# Designing a nanobody against a FeoA family protein

The target is a FeoA family protein from Methanofollis.

Target sequence: MQLTECGIGETARVVAVMGCERFRHRLALRGIAPGQICTVVSAACGPIVLAVDGGTVALGRGMAAHITVERNPDEKSNY

Starting nanobody, numbered sequentially along the chain: QVQLQESGGGLVQAGGSLKLSCTASGLTFSDYNLGWFRQIARKKREFVASINAKYHTPNYLDSVKGRFIISRDDAKNTLYLQMNSLKPEDTAVYYCAALRVDAYYDTGDGEMYWGQGTQVTVSS

Modelled complex:
């Protein structure tokens, strides 16, 4: 599923980051890469805000649409 | 003039270890998210590890987790990658990268810098 389809409070694992190499490399340095766990903190009309280990990351919706995730594989999120 | 300079690459037997270093001039690492990428011949550069500026939180490619340790010494403007239990699949050119932490209002892509790369070769 796309990251944009996740609701506030959902936890997901990053499966793939699509786009040009520059986009993927910049996200990886911000802690968003395949295998990483993230939690959606905000998903209002503006940017999507994620909690990633040790910090938060803000993404435009267009950027977030390039991120494929799967729901928390081991632990049920508190929604 | 910004320069990132990698060192520590070389030839090593499978199961062996290497430690890569990356030093910077013309910028202050404490303002940057840092990381290592690698490029296997004729393939795109792939993420290996990162360590953020704010919390020094490390992140790793799954296949290197537990074998590689990223660290930074901002006082020396130096980034490290300790590579243990090396496999032939780890053979690549390893690149140091720095991305300026100012994403809330920064719109330029010229604030990401790359080193020239160092060859790591793991023989079977």
């Amino acid at each position: 599923m796309q990251l944009t389809e996740c609701g506030i409070g959902e936890t997901a694992r990053v499966v793939a980051v699509m786009g040009c190499e520059r986009f993927r490399h910049r996200l990886a340095l911000r802690g968003i890469a395949p295998g990483q766990i993230c939690t959606v903190v905000s998903a209002a009309c503006g940017p999507i805000v994620l909690a990633v280990d040790g910090g938060t990351v803000a993404l435009g919706r267009g950027m977030a649409a390039h991120i494929t995730v799967e729901r928390n594989p081991d632990e049920k999120s508190n929604y | 003039q910004v320069q990132l300079q990698e060192s520590g690459g070389g030839l090593v037997q499978a199961g062996g270890s290497l430690k890569l270093s990356c030093t910077a001039s013309g910028l202050t690492f404490s303002d940057y998210n840092l990381g290592w990428f690698r490029q296997i011949a004729r393939k795109k550069r792939e993420f290996v590890a990162s360590i953020n500026a704010k919390y020094h939180t490390p992140n790793y490619l799954d296949s290197v987790k537990g074998r590689f340790i990223i660290s930074r010494d901002d006082a020396k403007n130096t980034l490290y990658l300790q590579m243990n239990s090396l496999k032939p699949e780890d053979t690549a050119v390893y690149y140091c990268a720095a991305l300026r932490v100012d994403a809330y209002y920064d719109t330029g892509d010229g604030e990401m810098y790359w080193g020239q790369g160092t060859q790591v070769t793991v023989s079977s």

All structures and binding outcomes here are computer predictions, not measurements.

## Step 1: L99S

The starting nanobody is the first reference, the design against which a variant is compared. Its L99, in CDR3, rests against R26, L29 and R30 of a target helix. Replacing it with serine is predicted to be severely damaging.

The variant cannot be placed on the target with confidence. Serine is small and polar, and probably cannot supply the nonpolar surface that leucine presents to the helix.

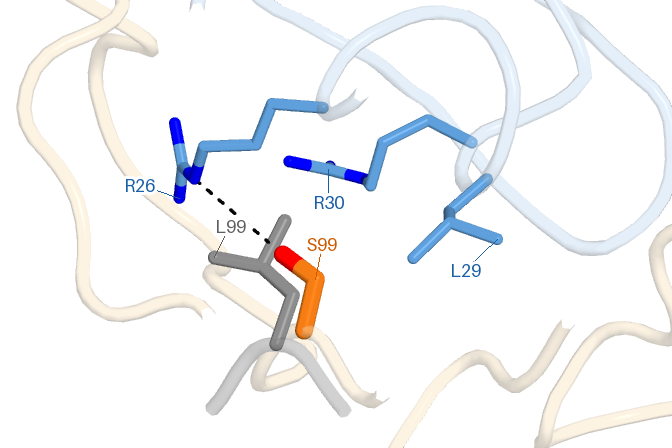
L99S is shown beside target R26, L29 and R30, with the old side chain gray, the new one orange and target residues blue. Dashes in these pictures mark polar contacts in a single prediction; the text goes by what most predictions agree on, which may be fewer bonds.

## Step 2: D31N and Y104D

Neither D31 in the binder's CDR1 nor Y104 in CDR3 touches the target consistently. With both replaced, the variant scores about level with the reference and is not kept.

The new residues also lack steady contacts, which may explain the indifference, although binder Y105 now lies against target A58.

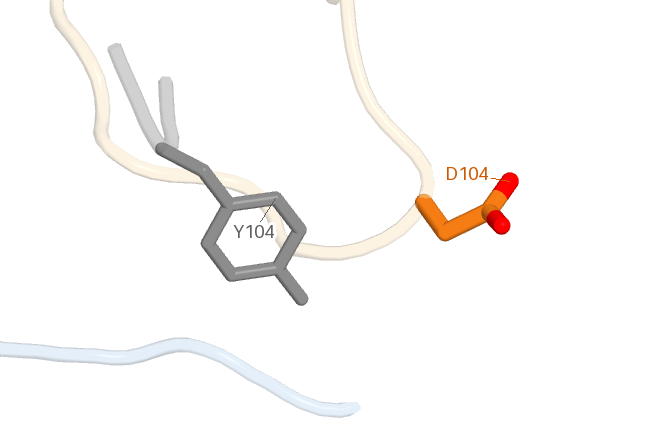
Y104D is shown with the old binder laid onto the new pose and no target residue near enough to draw.

## Step 3: Y104D and G110D

Y104D returns, paired with a replacement of CDR3 residue G110, which likewise has no lasting target contact. The calculation favors this pair, and it becomes the reference.

Binder D110 forms a salt bridge with target R30. D104 packs against and hydrogen-bonds to target T56, and pairs backbone to backbone with A58 in the same strand. Binder A103 gains a backbone hydrogen bond to R30 and Y105 meets target P47 and A58, while L99 loses touch with R30. Since Y104D brought no gain in step 2, the new charge pair may help seat the loop, but G110D is not tested alone.

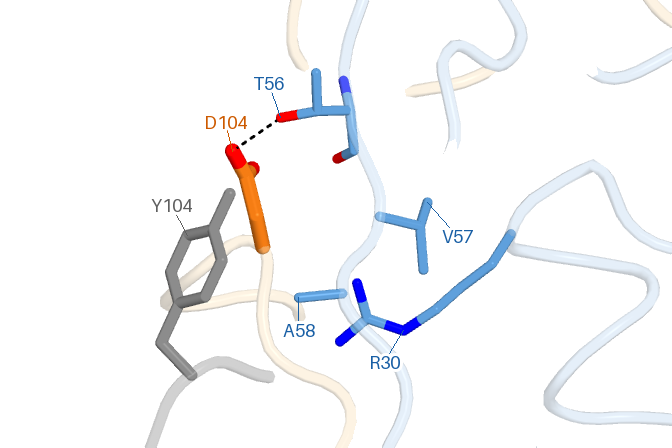
Y104D is shown near target R30, T56, V57 and A58, with the old binder laid onto the new pose.

## Step 4: Y55S and Y105N

Binder Y55, in CDR2, covers target G54 and G55, while Y105 lies on target P47, A58 and L59. The double replacement scores below the reference and is dropped.

S55 only grazes target D53 and G54, and N105 only brushes R26 and R30. Binder D110 gains a salt bridge to R26, but N52, T57 and N59 lose their hydrogen bonds to D53. Small polar side chains probably cover these patches less well than aromatic rings.

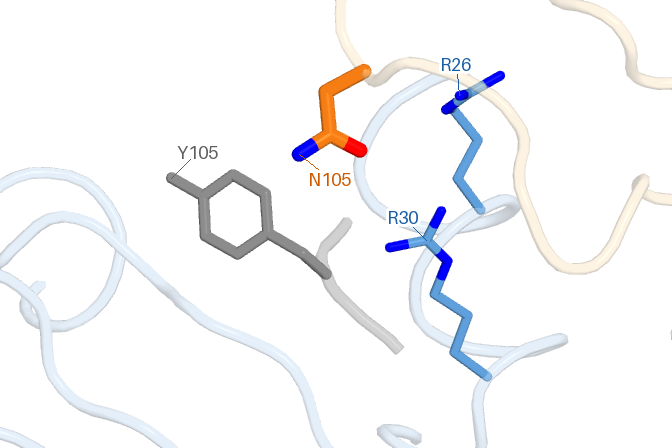
Y105N is shown near target R26 and R30, with the old binder laid onto the new pose.

## Step 5: L99E

In the current reference, binder L99 contacts target R26 and L29. Glutamate in its place is strongly disfavored by the calculation.

No reliable pose emerges. Nearby arginines might seem to invite an acid, but burying a charge against L29 is likely to cost more than any salt bridge returns.

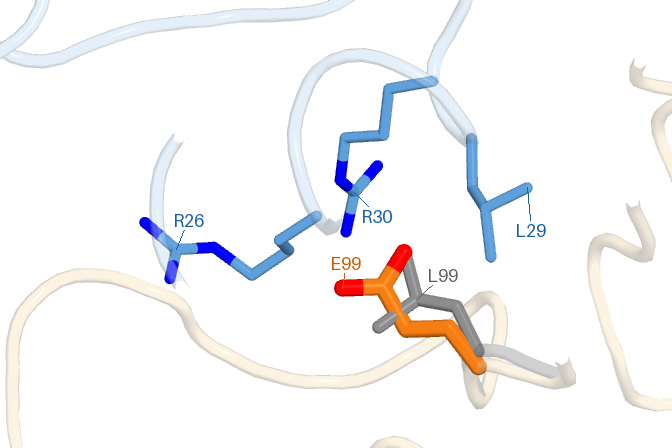
L99E is shown beside target R26, L29 and R30, with the variant laid onto the earlier design's pose.

## Step 6: D104T and G108Y

Binder D104 holds target T56 and A58, whereas G108, also in CDR3, barely reaches target R26 and M63. Together these replacements are predicted to be damaging.

Y108 packs against M63, and T104 keeps the backbone bond to A58 but lets go of T56. Binder D106 also loses contacts with target R26, A58 and L59. The added ring apparently fails to compensate for a less well seated loop.

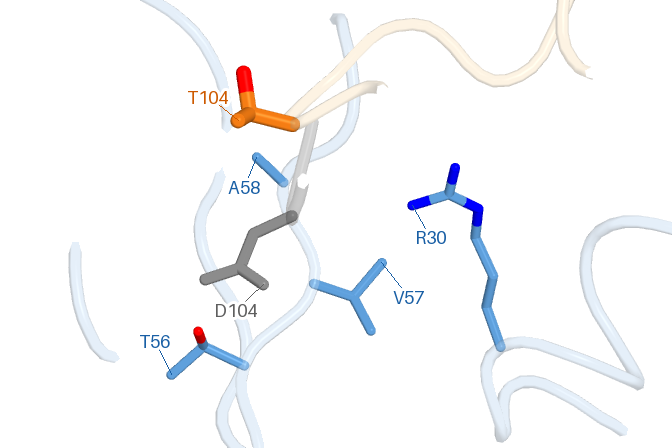
D104T is shown with target R30, T56, V57 and A58.

## Step 7: A103W and D104R

The backbone of binder A103 hydrogen-bonds to target R30, and its neighbor D104 engages target T56 and A58. This variant scores far below the reference.

W103 makes only glancing contact with T56, and R104 with R30, so the hydrogen bonds at both positions disappear. Either the bulk of tryptophan or a positive charge near R30 could displace the loop.

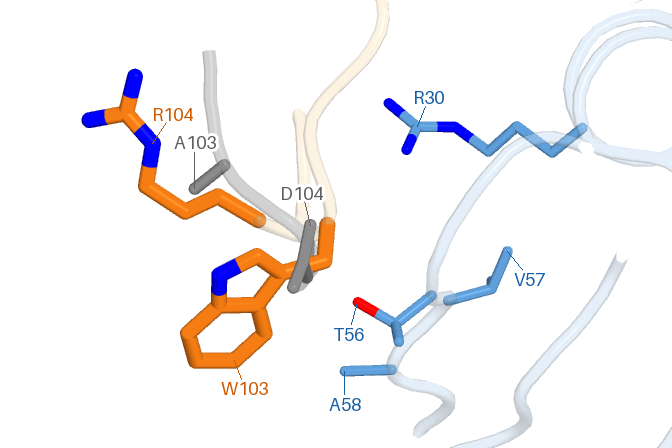
A103W and D104R are shown with target R30, T56, V57 and A58.

## Step 8: N33F and V101I

Binder N33, in CDR1, touches target L29 and hydrogen-bonds to its backbone; V101, in CDR3, hardly touches target R30. The calculation heavily disfavors the pair.

F33 packs against L29 and R30, but its ring cannot make the hydrogen bond, and I101 has no steady partner. Binder T57 and N59 lose their bonds to target D53, as does D104 to target T56. Extra nonpolar contact seems a poor exchange for these polar links.

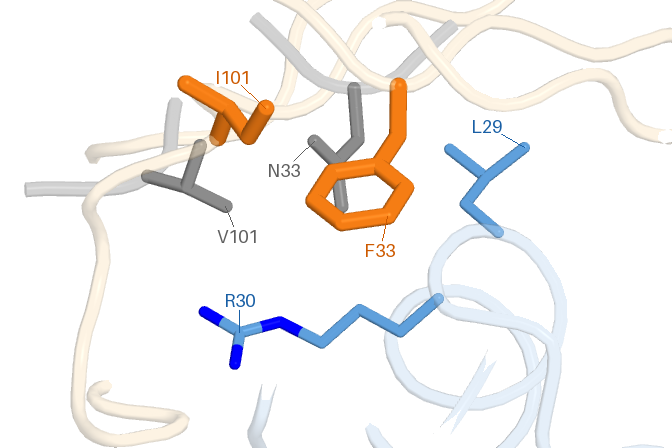
N33F and V101I are shown with target L29 and R30.

## Step 9: N33V

Here the binder's N33, with its hydrogen bond to the target L29 backbone, is the only residue replaced. Valine is predicted to be highly damaging.

V33 still touches L29, but the hydrogen bond is gone, along with those from binder A103 to target R30 and from D104 to target T56. As with phenylalanine, packing survives without the amide, suggesting that the amide's bond is what matters.

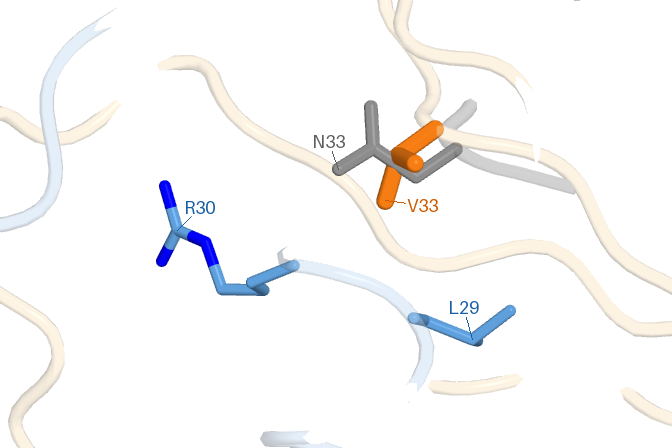
N33V is shown with target L29 and R30.

## Step 10: S50Y and L99V

Binder S50, in CDR2, and L99 both rest on target L29, and L99 also reaches R26. Replacing both gives a variant that scores far below the reference.

Its placement is too uncertain to assign contacts. Tyrosine may crowd L29 while the shorter valine fits it less closely, but this step cannot separate the effects.

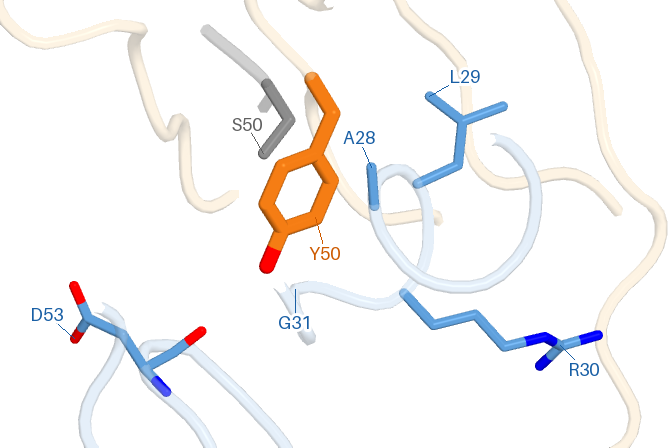
S50Y is shown with target A28, L29, R30, G31 and D53.

## Step 11: N52D and T57V

In CDR2, binder N52 and T57 each hydrogen-bond to the backbone of target D53, and T57 also packs against it. The combination is disfavored by the calculation.

D52 has no consistent contact. V57 lies against target D53 and G54 without a hydrogen bond, and binder N59 loses its bond to D53 too. Both replacements remove side-chain donors, and D52 brings a negative charge toward an acidic residue, which plausibly explains the decline.

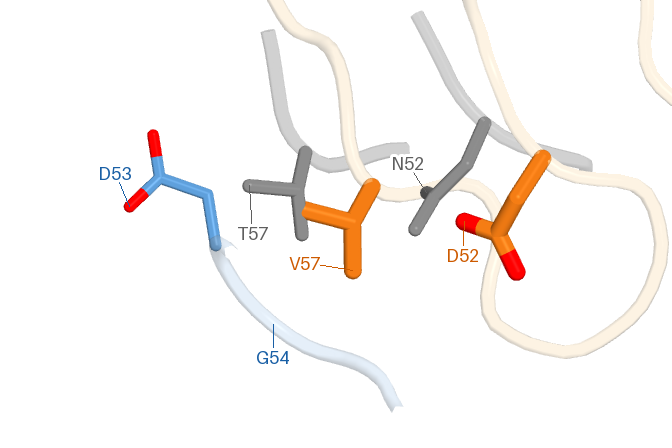
N52D and T57V are shown with target D53 and G54.

## Step 12: L34V and A98L

Binder L34, in CDR1, and A98, in CDR3, have only marginal contact with target L29. Their joint replacement is predicted to be damaging.

Both new residues remain marginal, and binder N52 loses its bond to target D53. The contacts explain little; altered packing within the nanobody is one possibility.

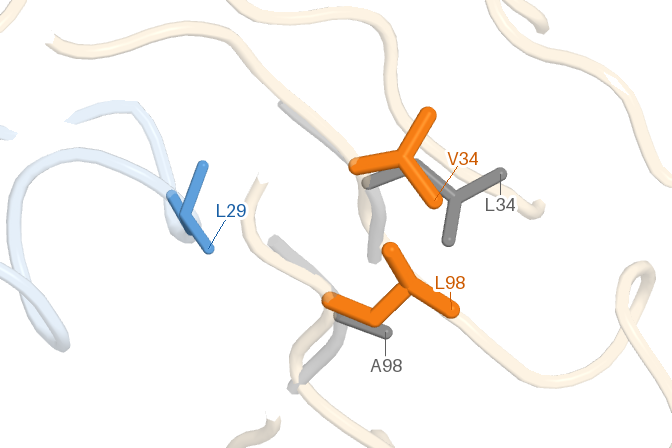
L34V and A98L are shown with target L29.

## Step 13: L34F and D104A

This step pairs binder L34, which skims target L29, with D104, the partner of target T56 and A58. The result scores below the reference.

F34 reaches L29 no better, and A104 loses T56 and barely meets A58. Binder N33 stops packing against L29, and D106 against target R26 and L59. A weaker hold on the strand is a likely contributor, though F34 may share the cost.

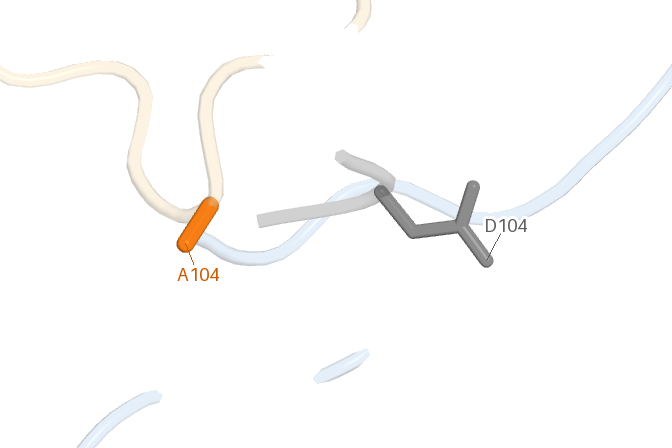
D104A is shown with the old binder laid onto the new pose and no target residue near enough to draw.

## Step 14: Y105I and M112L

Binder Y105 covers target P47, A58 and L59, and M112, in CDR3, lies along target H25, R26 and L29. These replacements are predicted to be tolerated, but with no gain the reference stays.

I105 retains only A58, and L112 lightly touches target R22, H25 and L29. Both remain hydrophobic, which may be enough despite the reduced contact.

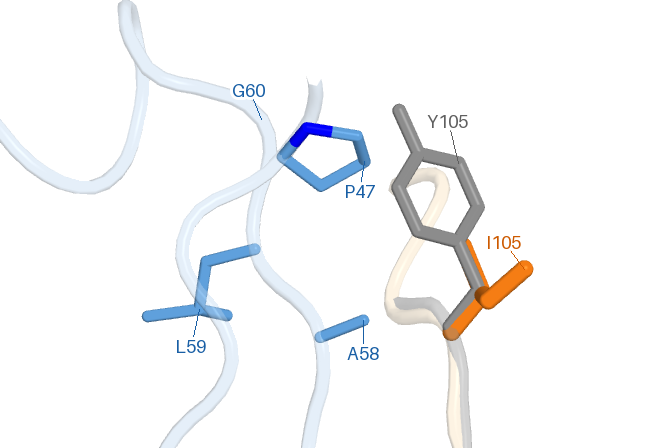
Y105I is shown with target P47, A58, L59 and G60.

## Step 15: L99I and D110E

Binder L99 sits against target R26 and L29, and D110 pairs with target R30. The calculation disfavors these two conservative replacements together.

I99 keeps both partners, but E110 loses the salt bridge and only grazes R26. Binder N59 and Y60 also lose hydrogen bonds to target D53 and Q36, respectively. The longer acid may be misplaced for R30, although isoleucine's different branching could also matter.

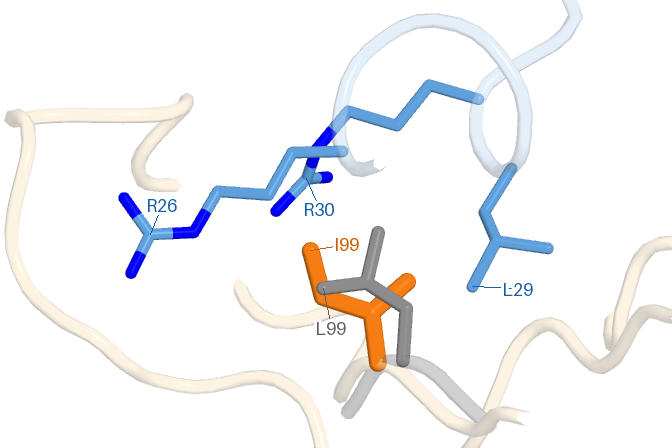
L99I is shown with target R26, L29 and R30.

## Step 16: S50Y

Binder S50, which touches target L29, is now replaced by itself. The variant scores below the reference.

Y50 spreads over target L29, R30, G31 and D53 and hydrogen-bonds to D53. However, binder N33 loses its packing against L29, and D106 against target R30 and L59. The ring probably gains contacts by displacing its neighbors. The larger loss in step 10 suggests that L99V adds a penalty of its own.

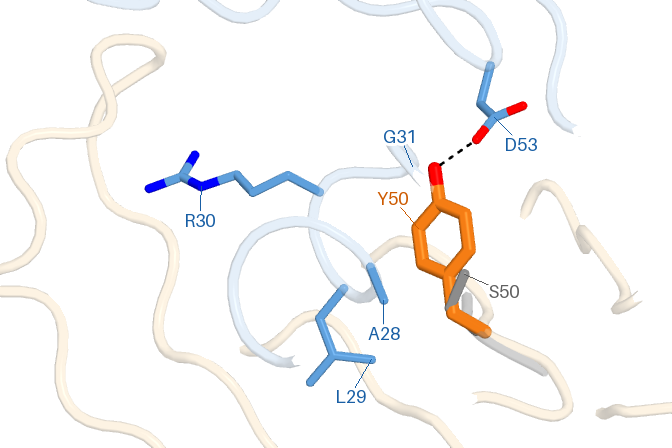
S50Y is shown with target A28, L29, R30, G31 and D53.

## Step 17: A103S

Binder A103 contacts target R30 through a backbone hydrogen bond. Serine here is predicted to be advantageous, and the variant becomes the reference.

S103 keeps that bond, and binder M112 gains contact with target R22. The hydroxyl has no evident target partner, so the contacts do not fully explain the gain. A small polar side chain may help stabilize the loop's shape.

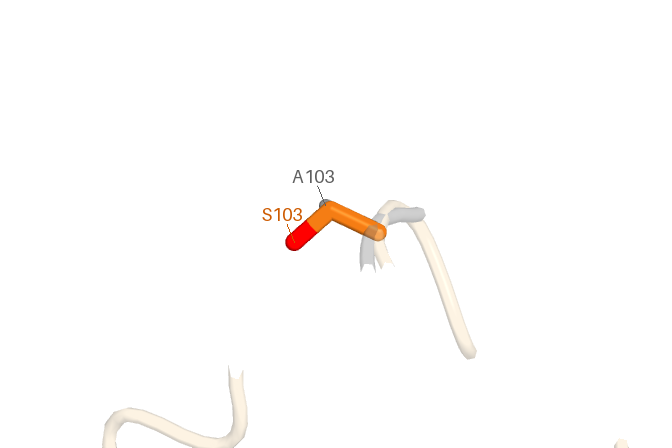
A103S is shown with no target residue near enough to draw.

## Step 18: N52L and L99M

Binder N52 hydrogen-bonds to the target D53 backbone, and L99 rests on target R26 and L29. Replacing both is predicted to be severely damaging.

M99 preserves those contacts, and L52 packs against target R30 and G54, but binder positions 52, 57 and 59 all lose their hydrogen bonds to D53. The resemblance to step 11 points to this polar network, without excluding a cost from methionine.

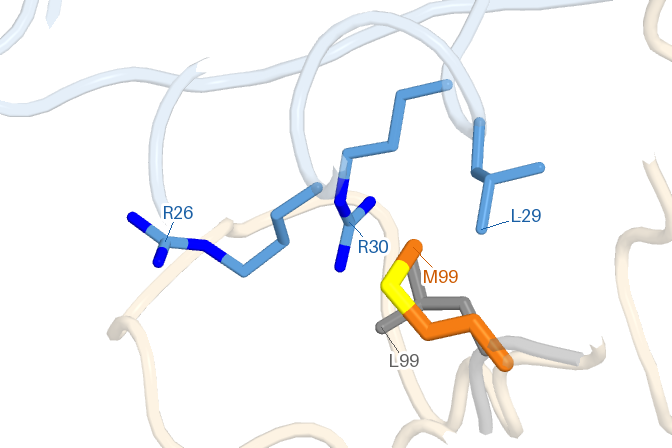
L99M is shown with target R26, L29 and R30.

## Step 19: T57R and M112Y

Binder T57 packs against target D53 and bonds to its backbone, while M112 contacts target R22, H25 and L29. The pair is disfavored by the calculation and is not kept.

Y112 retains its partners and adds a hydrogen bond to H25, and binder R45 gains a salt bridge with target E21. Yet R57 touches D53 with neither a salt bridge nor the old hydrogen bond, and binder G108 loses its backbone bond to R22. These losses may outweigh the gains.

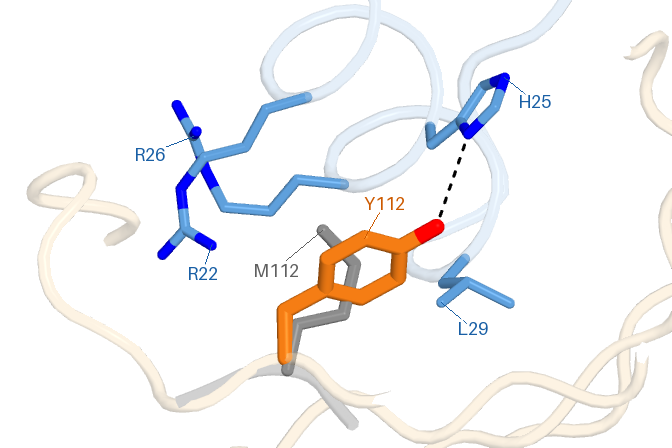
M112Y is shown with target R22, H25, R26 and L29.

## The resulting design

The best design is that of step 17, carrying A103S, Y104D and G110D. It scores far above the starting nanobody, and its predicted interface is moderately confident.

Final sequence: QVQLQESGGGLVQAGGSLKLSCTASGLTFSDYNLGWFRQIARKKREFVASINAKYHTPNYLDSVKGRFIISRDDAKNTLYLQMNSLKPEDTAVYYCAALRVDSDYDTGDDEMYWGQGTQVTVSS

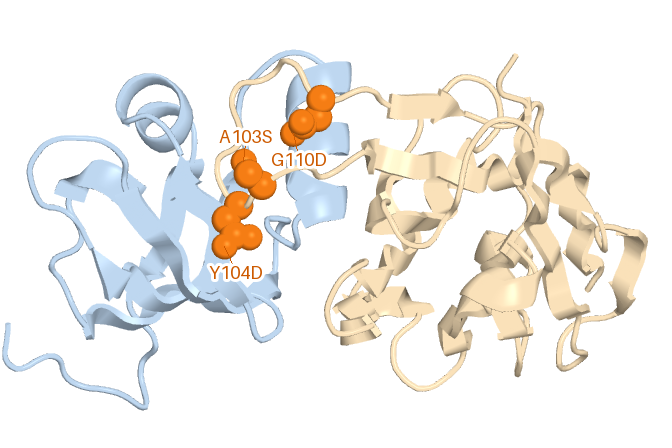
The final complex is shown with the target pale blue, the binder pale orange and the side chains that differ from the start as orange spheres.

## What this target wants from a binder

The predictions favor nonpolar cover for the target helix around H25, R26 and L29. Binder L99 is central, and every variant that replaces it fares worse. M112 and framework residues F37, F47 and W114 complete the cover, although the framework is untested. Beside L29, the calculation prefers a hydrogen-bonding asparagine at binder position 33 and a small serine at 50.

In CDR3, the favored design offers aspartates: D106 and D110 form salt bridges with target R30, D106 also pairs with R26, and D104 holds the strand at T56 and A58. Serine is preferred to alanine at 103, while 105 and 112 tolerate at least one other hydrophobic pairing. In CDR2, the predictions favor keeping N52, T57 and N59 as hydrogen-bond partners for target D53, with Y55 over the adjacent glycines.

They argue against serine or glutamate at binder position 99, nonpolar residues at 33, tyrosine at 50, and combined bulk and positive charge at 103 and 104. New contacts are generally disfavored when they come at the expense of the existing hydrogen bonds and packing.